Designing a nanobody against a clan AA aspartic protease

The target is a clan AA aspartic protease: MAVRVKVRLKALKGKKETIEEIALLNTGYESKEPEIVIPKETAEKLGLWPHLPDGTEVGDYEVGGGGKVRVYYIENCLEIQVLTEDTVSNPILVSAVIMEGEKEVLLSDKSISALQIVLEDAGKGIWRFKKEEKLRKSYSL

The starting nanobody, numbered sequentially along its chain: EVQLVESGGGLVQTGDSLRLSCAASGSISFSWRAAWFRQAPGKQRELVARVFSNDSTQYADFAKVRFTISRDTAKQTVYLQMSSLRPEDTAVYYCAVRGIFREYWGQGTQVTVSS

Predicted structure:
């Protein structure tokens, strides 16, 4: 799946910064609630790293190839909106998973649905907003 | 692949104790979140107890006096100690563990409490 969208991220905790990033839609990311993975560098820009909010949870995982990954989970800490050439989506509340070594913002399936995104042709990078017929292309550059 | 296997269920009498175990294999760690849920016939699945990464806990009202959740992250195992069991505790008990990109669930273990 290779659909990317431009997003605005607004931190609700920490220094409460607002930034723009490119996010990758990941339907294989099956969270219970709207959730995104963010790079450590993105978390720094948002003011969520290195001073983690109270209640941050830590997970340690083994991944393929014998590698180990530590993640930091911050519940309900961001608002996210999709930015297009002609509109800005309604903000949704998401939790963040900070992952060192990750290079992209990743949207979970619940985040994609909450942003009202419909994947028309994921292989061609074609998507739309749920109540619109206007087809849109994956963000490039 | 992550596999969760619950054990320790069975048929017991009112007032008995049971200890449920949930063992994990594969690319998973119990260091983040682990929980026990239960589902009685004809009812919705409900939280019994949860343990968070800092070892704090959350219990359903019916469980907070009689049940204790614990874990051993070195063994990748989470436990539910149940005491003073009652017929209304009869259910299938499931463990759940949070992975990076999803939550994993076991197949469940039956607990039946006779009067």
């Amino acid at each position: 799946m290779a659909v990317r969208v431009k997003v605005r991220l607004k931190a609700l905790k920490g220094k409460k910064e607002t930034i723009e990033e490119i996010a990758l839609l990941n339907t294989g990311y099956e969270s219970k609630e709207p959730e995104i993975v963010i790079p450590k560098e993105t978390a720094e820009k948002l003011g969520l790293w290195p001073h983690l909010p109270d209640g941050t949870e830590v997970g340690d995982y083994e991944v393929g190839g014998g590698g180990k990954v530590r993640v930091y989970y911050i519940e309900n800490c961001l608002e996210i909106q999709v930015l297009t050439e002609d509109t800005v989506s309604n903000p949704i509340l998401v939790s963040a998973v900070i992952m060192e070594g990750e290079k992209e913002v990743l949207l979970s399936d619940k985040s994609i649905s909450a942003l009202q995104i419909v994947l028309e042709d994921a292989g061609k990078g074609i998507w739309r907003f749920k109540k619109e017929e206007k087809l849109r292309k994956s963000y490039s550059l | 692949e992550v596999q969760l296997v619950e054990s320790g269920g069975g048929l017991v009498q009112t007032g008995d104790s049971l200890r449920l175990s949930c063992a994990a294999s594969g690319s998973i760690s119990f260091s983040w979140r682990a929980a026990w849920f239960r589902q009685a016939p004809g009812k919705q699945r409900e939280l019994v107890a949860r343990v968070f990464s800092n070892d704090s806990t959350q219990y359903a009202d019916f469980a907070k006096v009689r049940f204790t959740i614990s874990r051993d992250t070195a063994k990748q195992t989470v436990y539910l100690q149940m005491s003073s069991l009652r017929p209304e505790d009869t259910a299938v008990y499931y463990c759940a563990v949070r992975g990076i990109f999803r939550e994993y669930w076991g197949q469940g273990t039956q607990v039946t409490v006779s009067s």

None of these binders has been made or tested, so every structure and binding effect is a prediction.

Trial 1. The binder's R98, in CDR3, forms a salt bridge with target E35 and a backbone hydrogen bond to target Y61, while I28 in CDR1 has no steady contact. True or false: I28M with R98V would outperform the start, our first working design.

Prediction: False, it would fall far short, with no reliable bound pose. Losing the positive charge opposite target E35 is a plausible cause.

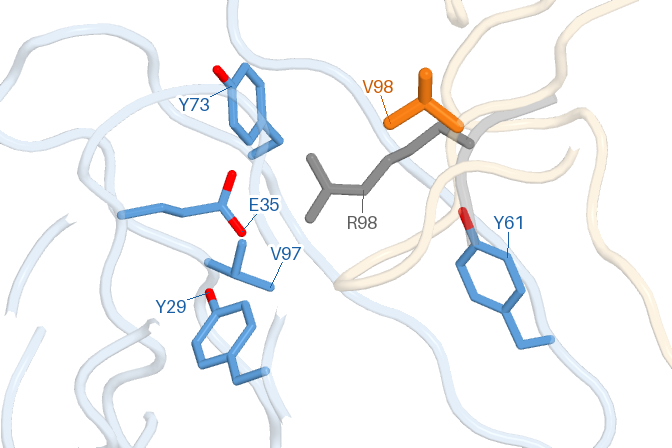
R98V overlaid on the earlier pose, with the old side chain gray, the new one orange, and target residues including E35 and Y61 blue. Throughout, dashed lines are the polar contacts of just the one model drawn; the text goes by what most predictions agree on, which may be fewer bonds.

Trial 2. In CDR1, W32 hydrogen-bonds to target E57 and lies against it and target G59, Y61, V71 and Y73. In CDR3, G99 grazes target Y61. Can we order W32F with G99E without worrying about losing binding?

Prediction: No, binding likely drops, and we keep the start. The pose is uncertain, but glutamate may be too large or too charged for glycine's place.

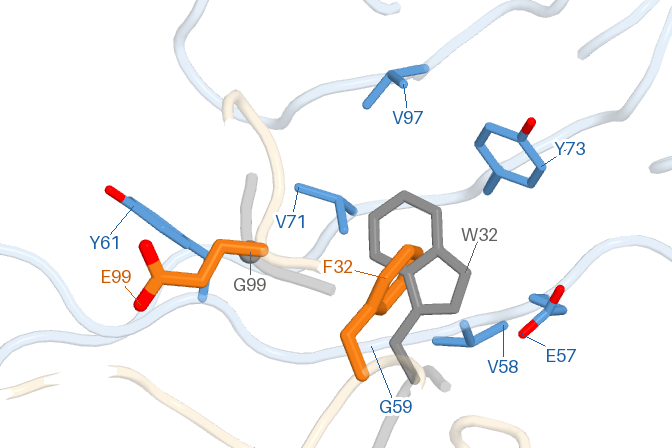
W32F and G99E near target E57, Y61 and Y73.

Trial 3. In CDR3, I100 rests on target Y61, while F101 nestles against target Y29, M99 and L106 and shares a backbone hydrogen bond with target E30. What consequence do I100F and F101I have for binding?

Prediction: Binding becomes much weaker, and no convincing complex emerges. Both positions stay hydrophobic, which suggests that shape matters here.

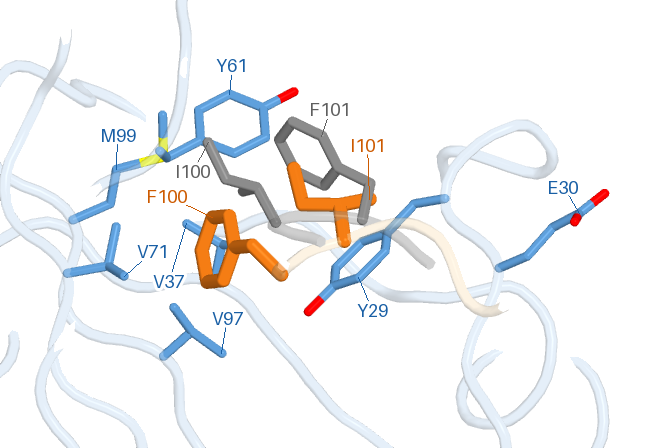
I100F and F101I near target Y29, Y61 and M99.

Trial 4. In CDR1, S27 hydrogen-bonds to the backbone of target E62, and R33 forms a salt bridge with target E57. What affinity change do we expect from S27E with R33T?

Prediction: A large decrease, with no dependable pose. Adding a negative charge and removing a positive one probably suits this acidic surface poorly.

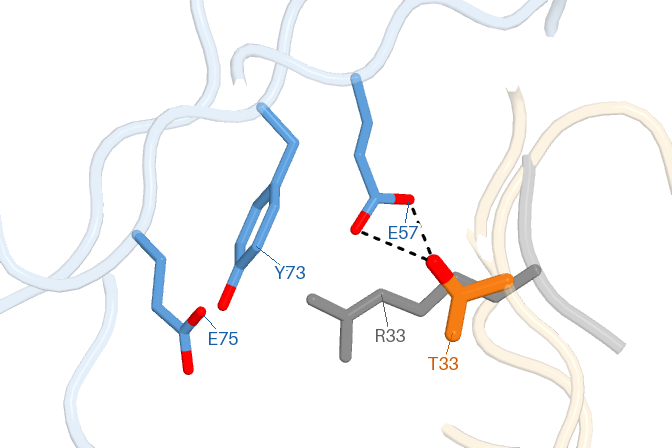
R33T near target E57, Y73 and E75.

Trial 5. The binder's I28 has no steady partner, S29 hydrogen-bonds to the backbone of target D60, I100 meets target Y61, and E103 in CDR3 brushes target E30 and K32. Could I28P, S29I, I100V and E103V cost the binder some grip?

Prediction: Yes, the grip loosens, so the start remains our working design. Proline may distort CDR1, but without a trustworthy pose the contacts cannot tell us.

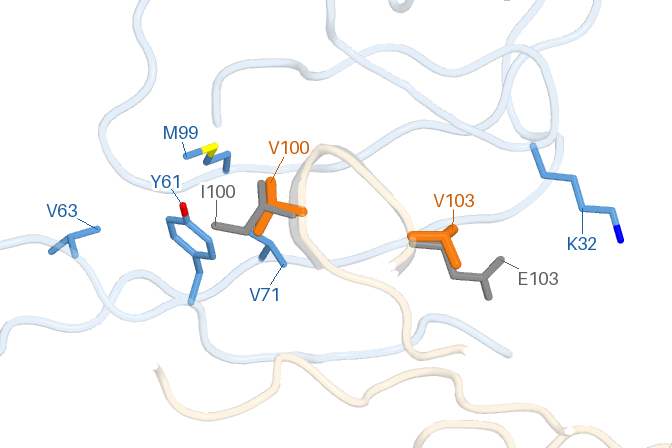
I100V and E103V near target K32, Y61 and M99.

Trial 6. The binder's W32 spans the target patch around E57 and Y73, and F52 in CDR2 leans on target E57. True or false: W32F with F52R would outperform the working design.

Prediction: True, and both mutations carry forward. F32 loses the hydrogen bond but lies against target E57, V58, G59 and Y73, while R52 only skims target E57. The smaller ring may fit more easily, or the added charge may complement the acidic surface. Since W32F is tolerated here, suspicion in trial 2 falls on G99E.

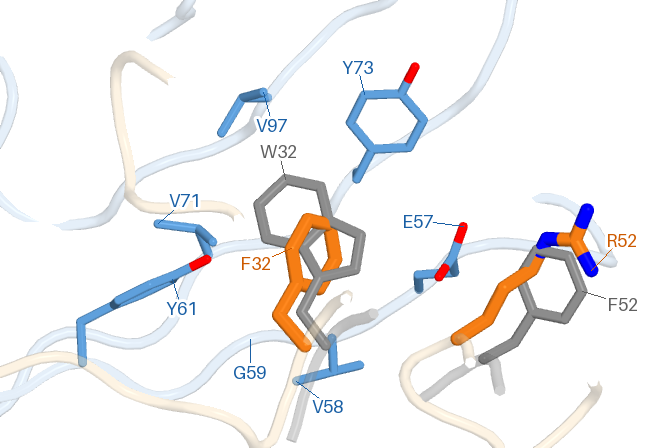
W32F and F52R near target E57, V58, G59 and Y73.

Trial 7. In CDR1, S31 now grazes target V58 and D60, while the binder's F101 sits among target Y29, V37, M99 and L106. Can we order S31N with F101W without risking binding?

Prediction: Yes, binding should hold steady, though a tie leaves the working design unchanged. Both new residues keep the old contacts, suggesting room for the larger ring. The binder's E103 gains packing and a hydrogen bond with target K32, to no evident benefit.

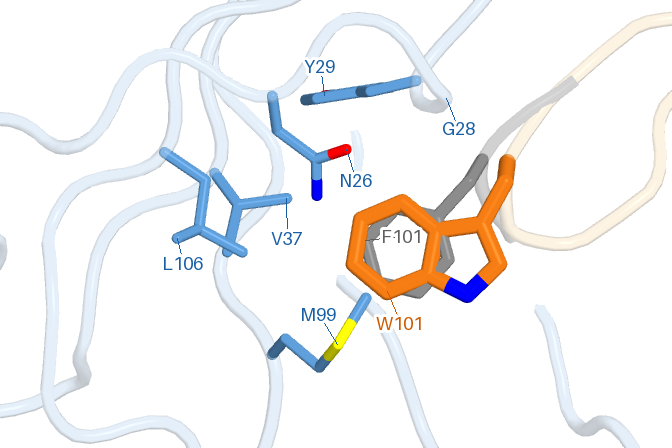
F101W near target Y29, V37, M99 and L106.

Trial 8. The binder's R33 and R98 form salt bridges with target E57 and E35 respectively, I100 touches target Y61, and F101 occupies its hydrophobic patch. What do R33H, R98K, I100V and F101W together do to binding?

Prediction: Binding becomes stronger, and all four join the working design. H33 hydrogen-bonds to target E57, K98 keeps the bridge to target E35, and both rest on target Y73. V100 reaches target Y61, V71 and M99, and W101 adds packing and a hydrogen bond with target Y61, although the binder's R102 loses its salt bridge to target E30. Given the tie in trial 7, tryptophan may need these smaller neighbors, but no mutation can claim the gain alone.

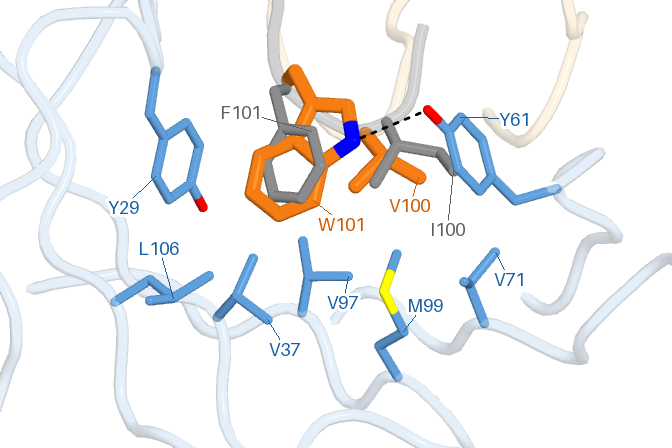
I100V and F101W near target Y29, Y61, V71 and M99.

Trial 9. The binder's F32 contacts target E57, V71, Y72, Y73 and V97. In CDR2, R52 and S53 meet target E57, with S53 also bonding to the backbone of target V58, while the binder's K98 pairs with target E35. What is the expected affinity change for F32L, R52K, S53Q and K98R?

Prediction: A steep decrease, with no credible pose. Losing the flat ring or enlarging the serine may spoil the fit around target E57.

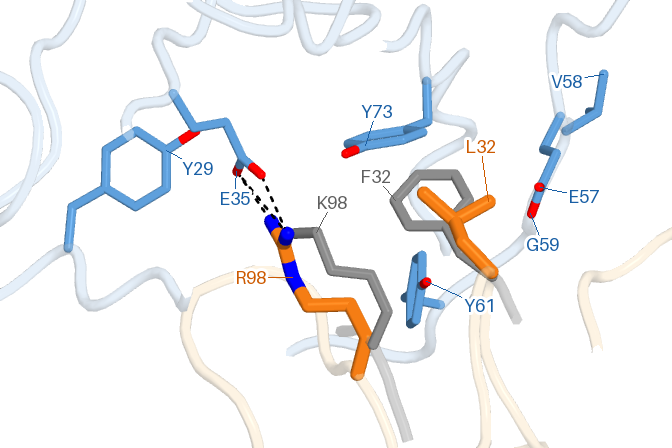
F32L and K98R near target E35, E57, Y61 and Y73.

Trial 10. In CDR3, V100 touches target Y61, V71 and M99, and R102 lies along target E30. Could V100F with R102N loosen the binder's grip?

Prediction: Yes, severely, and the binder finds no settled position. As in trial 3, phenylalanine may crowd position 100, though losing the arginine could also matter.

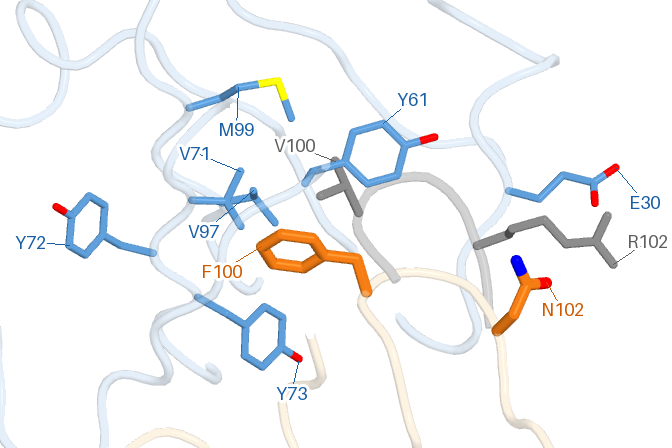
V100F and R102N near target E30, Y61, V71 and M99.

Trial 11. The binder's K98 bridges to target E35 and touches target Y73, while E103 rests against target K32. True or false: K98L with E103K would bind better than the working design.

Prediction: False, it would bind far worse. No reliable pose appears, but charge offers an explanation: leucine cannot pair with target E35, and the new lysine may repel target K32.

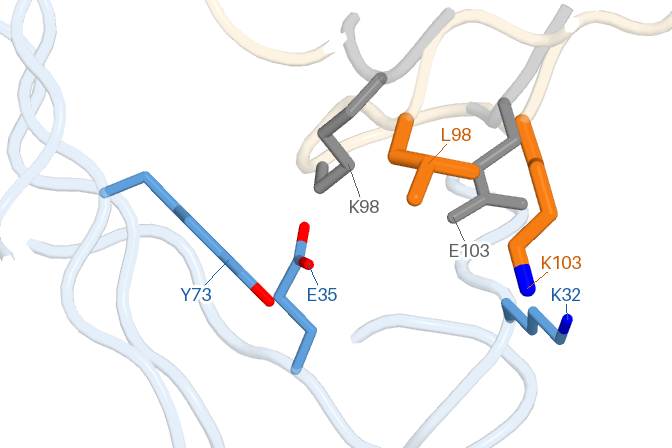
K98L and E103K overlaid on the earlier pose, near target K32, E35 and Y73.

Trial 12. The binder's S53 hydrogen-bonds with target E57 and V58, and V100 sits against target Y61, V71 and M99. Can we order S53N with V100F and expect to keep binding?

Prediction: No, binding likely drops sharply, and the complex is uncertain. V100F is suspect because phenylalanine here has now fared badly in three combinations, although it is not tested alone.

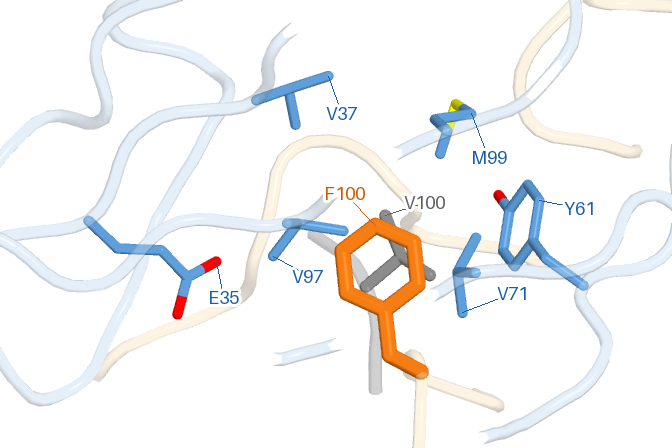
V100F near target V37, Y61, V71 and M99.

Trial 13. The binder's R52 leans on target E57, and its E103 on target K32. What consequence do R52L and E103D have for binding?

Prediction: Binding strengthens, and we keep both. L52 still touches target E57, so that contact apparently needs no positive charge. D103 meets target S31 and K32 and hydrogen-bonds to the latter's backbone, perhaps because a shorter acid fits this loop more closely. Elsewhere, the binder's F30 settles onto target G59, D60 and Y61, while hydrogen bonds to the backbones of target V58 and D60 disappear, as does V100's contact with target V71.

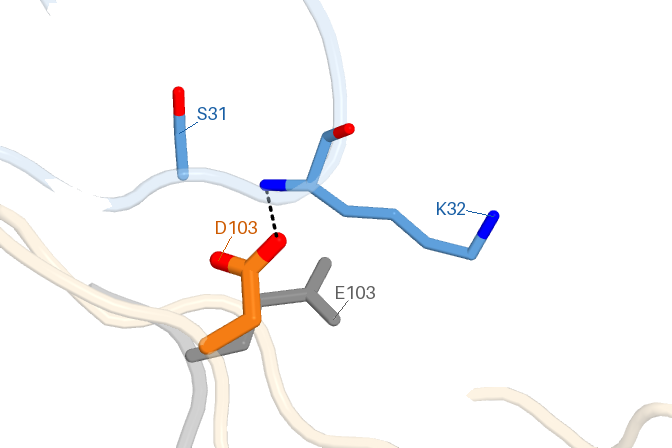
E103D near target S31 and K32.

Trial 14. In CDR2, R50 forms a salt bridge with target E75, and L52 touches target E57. How should affinity change with R50S and L52F?

Prediction: It decreases greatly, leaving no convincing pose. The starting design accommodates F52, so the lost salt bridge is the likelier cause.

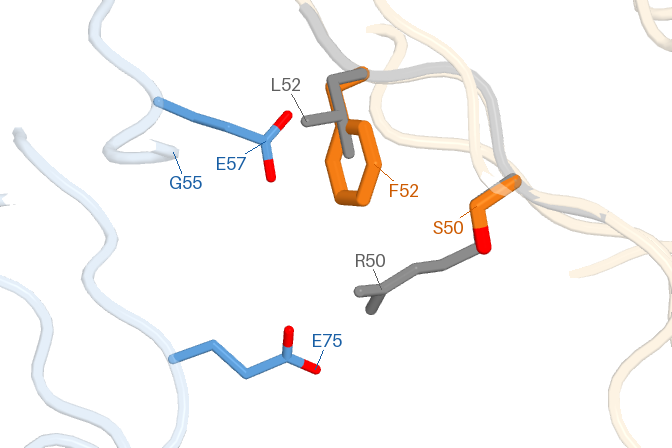
R50S and L52F overlaid on the earlier pose, near target G55, E57 and E75.

Trial 15. In CDR1, F30 covers target G59, D60, Y61 and V71, and F32 covers target E57 and V71 through Y73. The binder's S53 and D103 hydrogen-bond to target E57 and K32 respectively. Could F30L, F32L, S53Y and D103R cost some grip?

Prediction: Yes, a great deal, with no dependable complex. Lost rings, extra bulk at position 53 and a positive charge beside target K32 could each contribute.

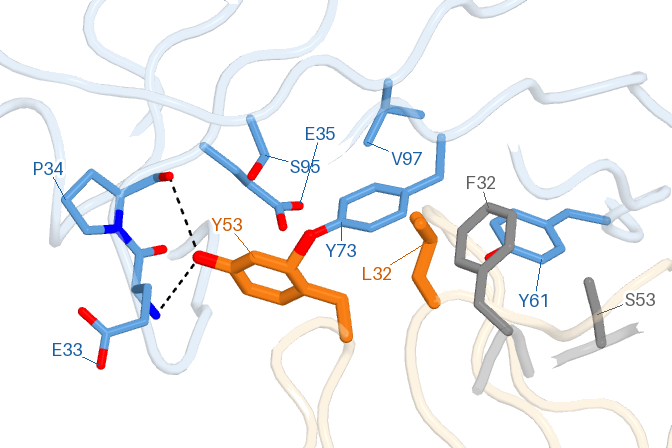
F32L and S53Y with target E35, Y61, Y73 and V97.

Trial 16. The binder's S29 now has no steady contact, F30 and V100 both meet target Y61, and L52 meets target E57. True or false: S29K, F30L, L52I and V100I together would outperform the working design.

Prediction: False, they would underperform badly. No trustworthy pose shows why, though F30L, shared with trial 15, may remove useful aromatic packing.

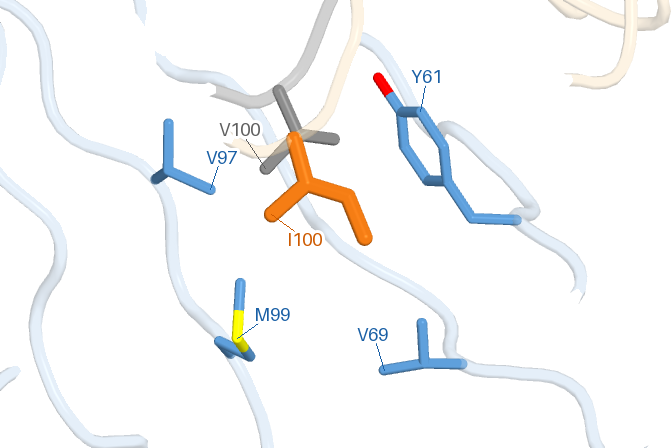
V100I near target Y61, V69, V97 and M99.

The best design overall comes from trial 13 and differs from the start by W32F, R33H, F52L, R98K, I100V, F101W and E103D. It is predicted to bind far better than the start, with moderate confidence in the modelled interface.

Its sequence is: EVQLVESGGGLVQTGDSLRLSCAASGSISFSFHAAWFRQAPGKQRELVARVLSNDSTQYADFAKVRFTISRDTAKQTVYLQMSSLRPEDTAVYYCAVKGVWRDYWGQGTQVTVSS

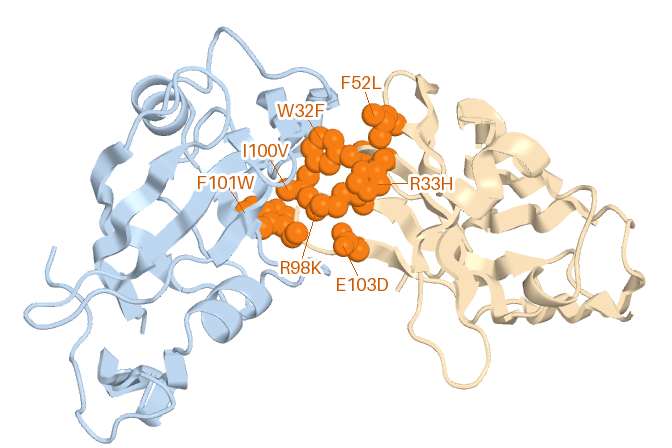
The final complex, with the target pale blue, the binder pale orange and side chains that differ from the start as orange spheres.

What, then, does this target want? The predictions favor aromatic rings at binder positions 30 and 32, over the strands bearing target Y61 and Y73, and a large aromatic at 101 against target Y29, V37, M99 and L106. They favor positive charges at binder positions 98 and 50, opposite target E35 and E75. Around target E57 they favor the binder's hydrogen-bonding H33 and small S53, with L52 alongside, and beside target K32 a short acid at 103. Binder position 100 appears to suit a compact hydrophobic residue such as valine.

The predictions discourage removing the charge at binder position 50 or 98, replacing the rings at 30, 32 or 101 with aliphatic chains, enlarging 53, and placing glutamate at 99, phenylalanine at 100 or a positive charge at 103. Because every trial combines mutations, each of these preferences remains an inference.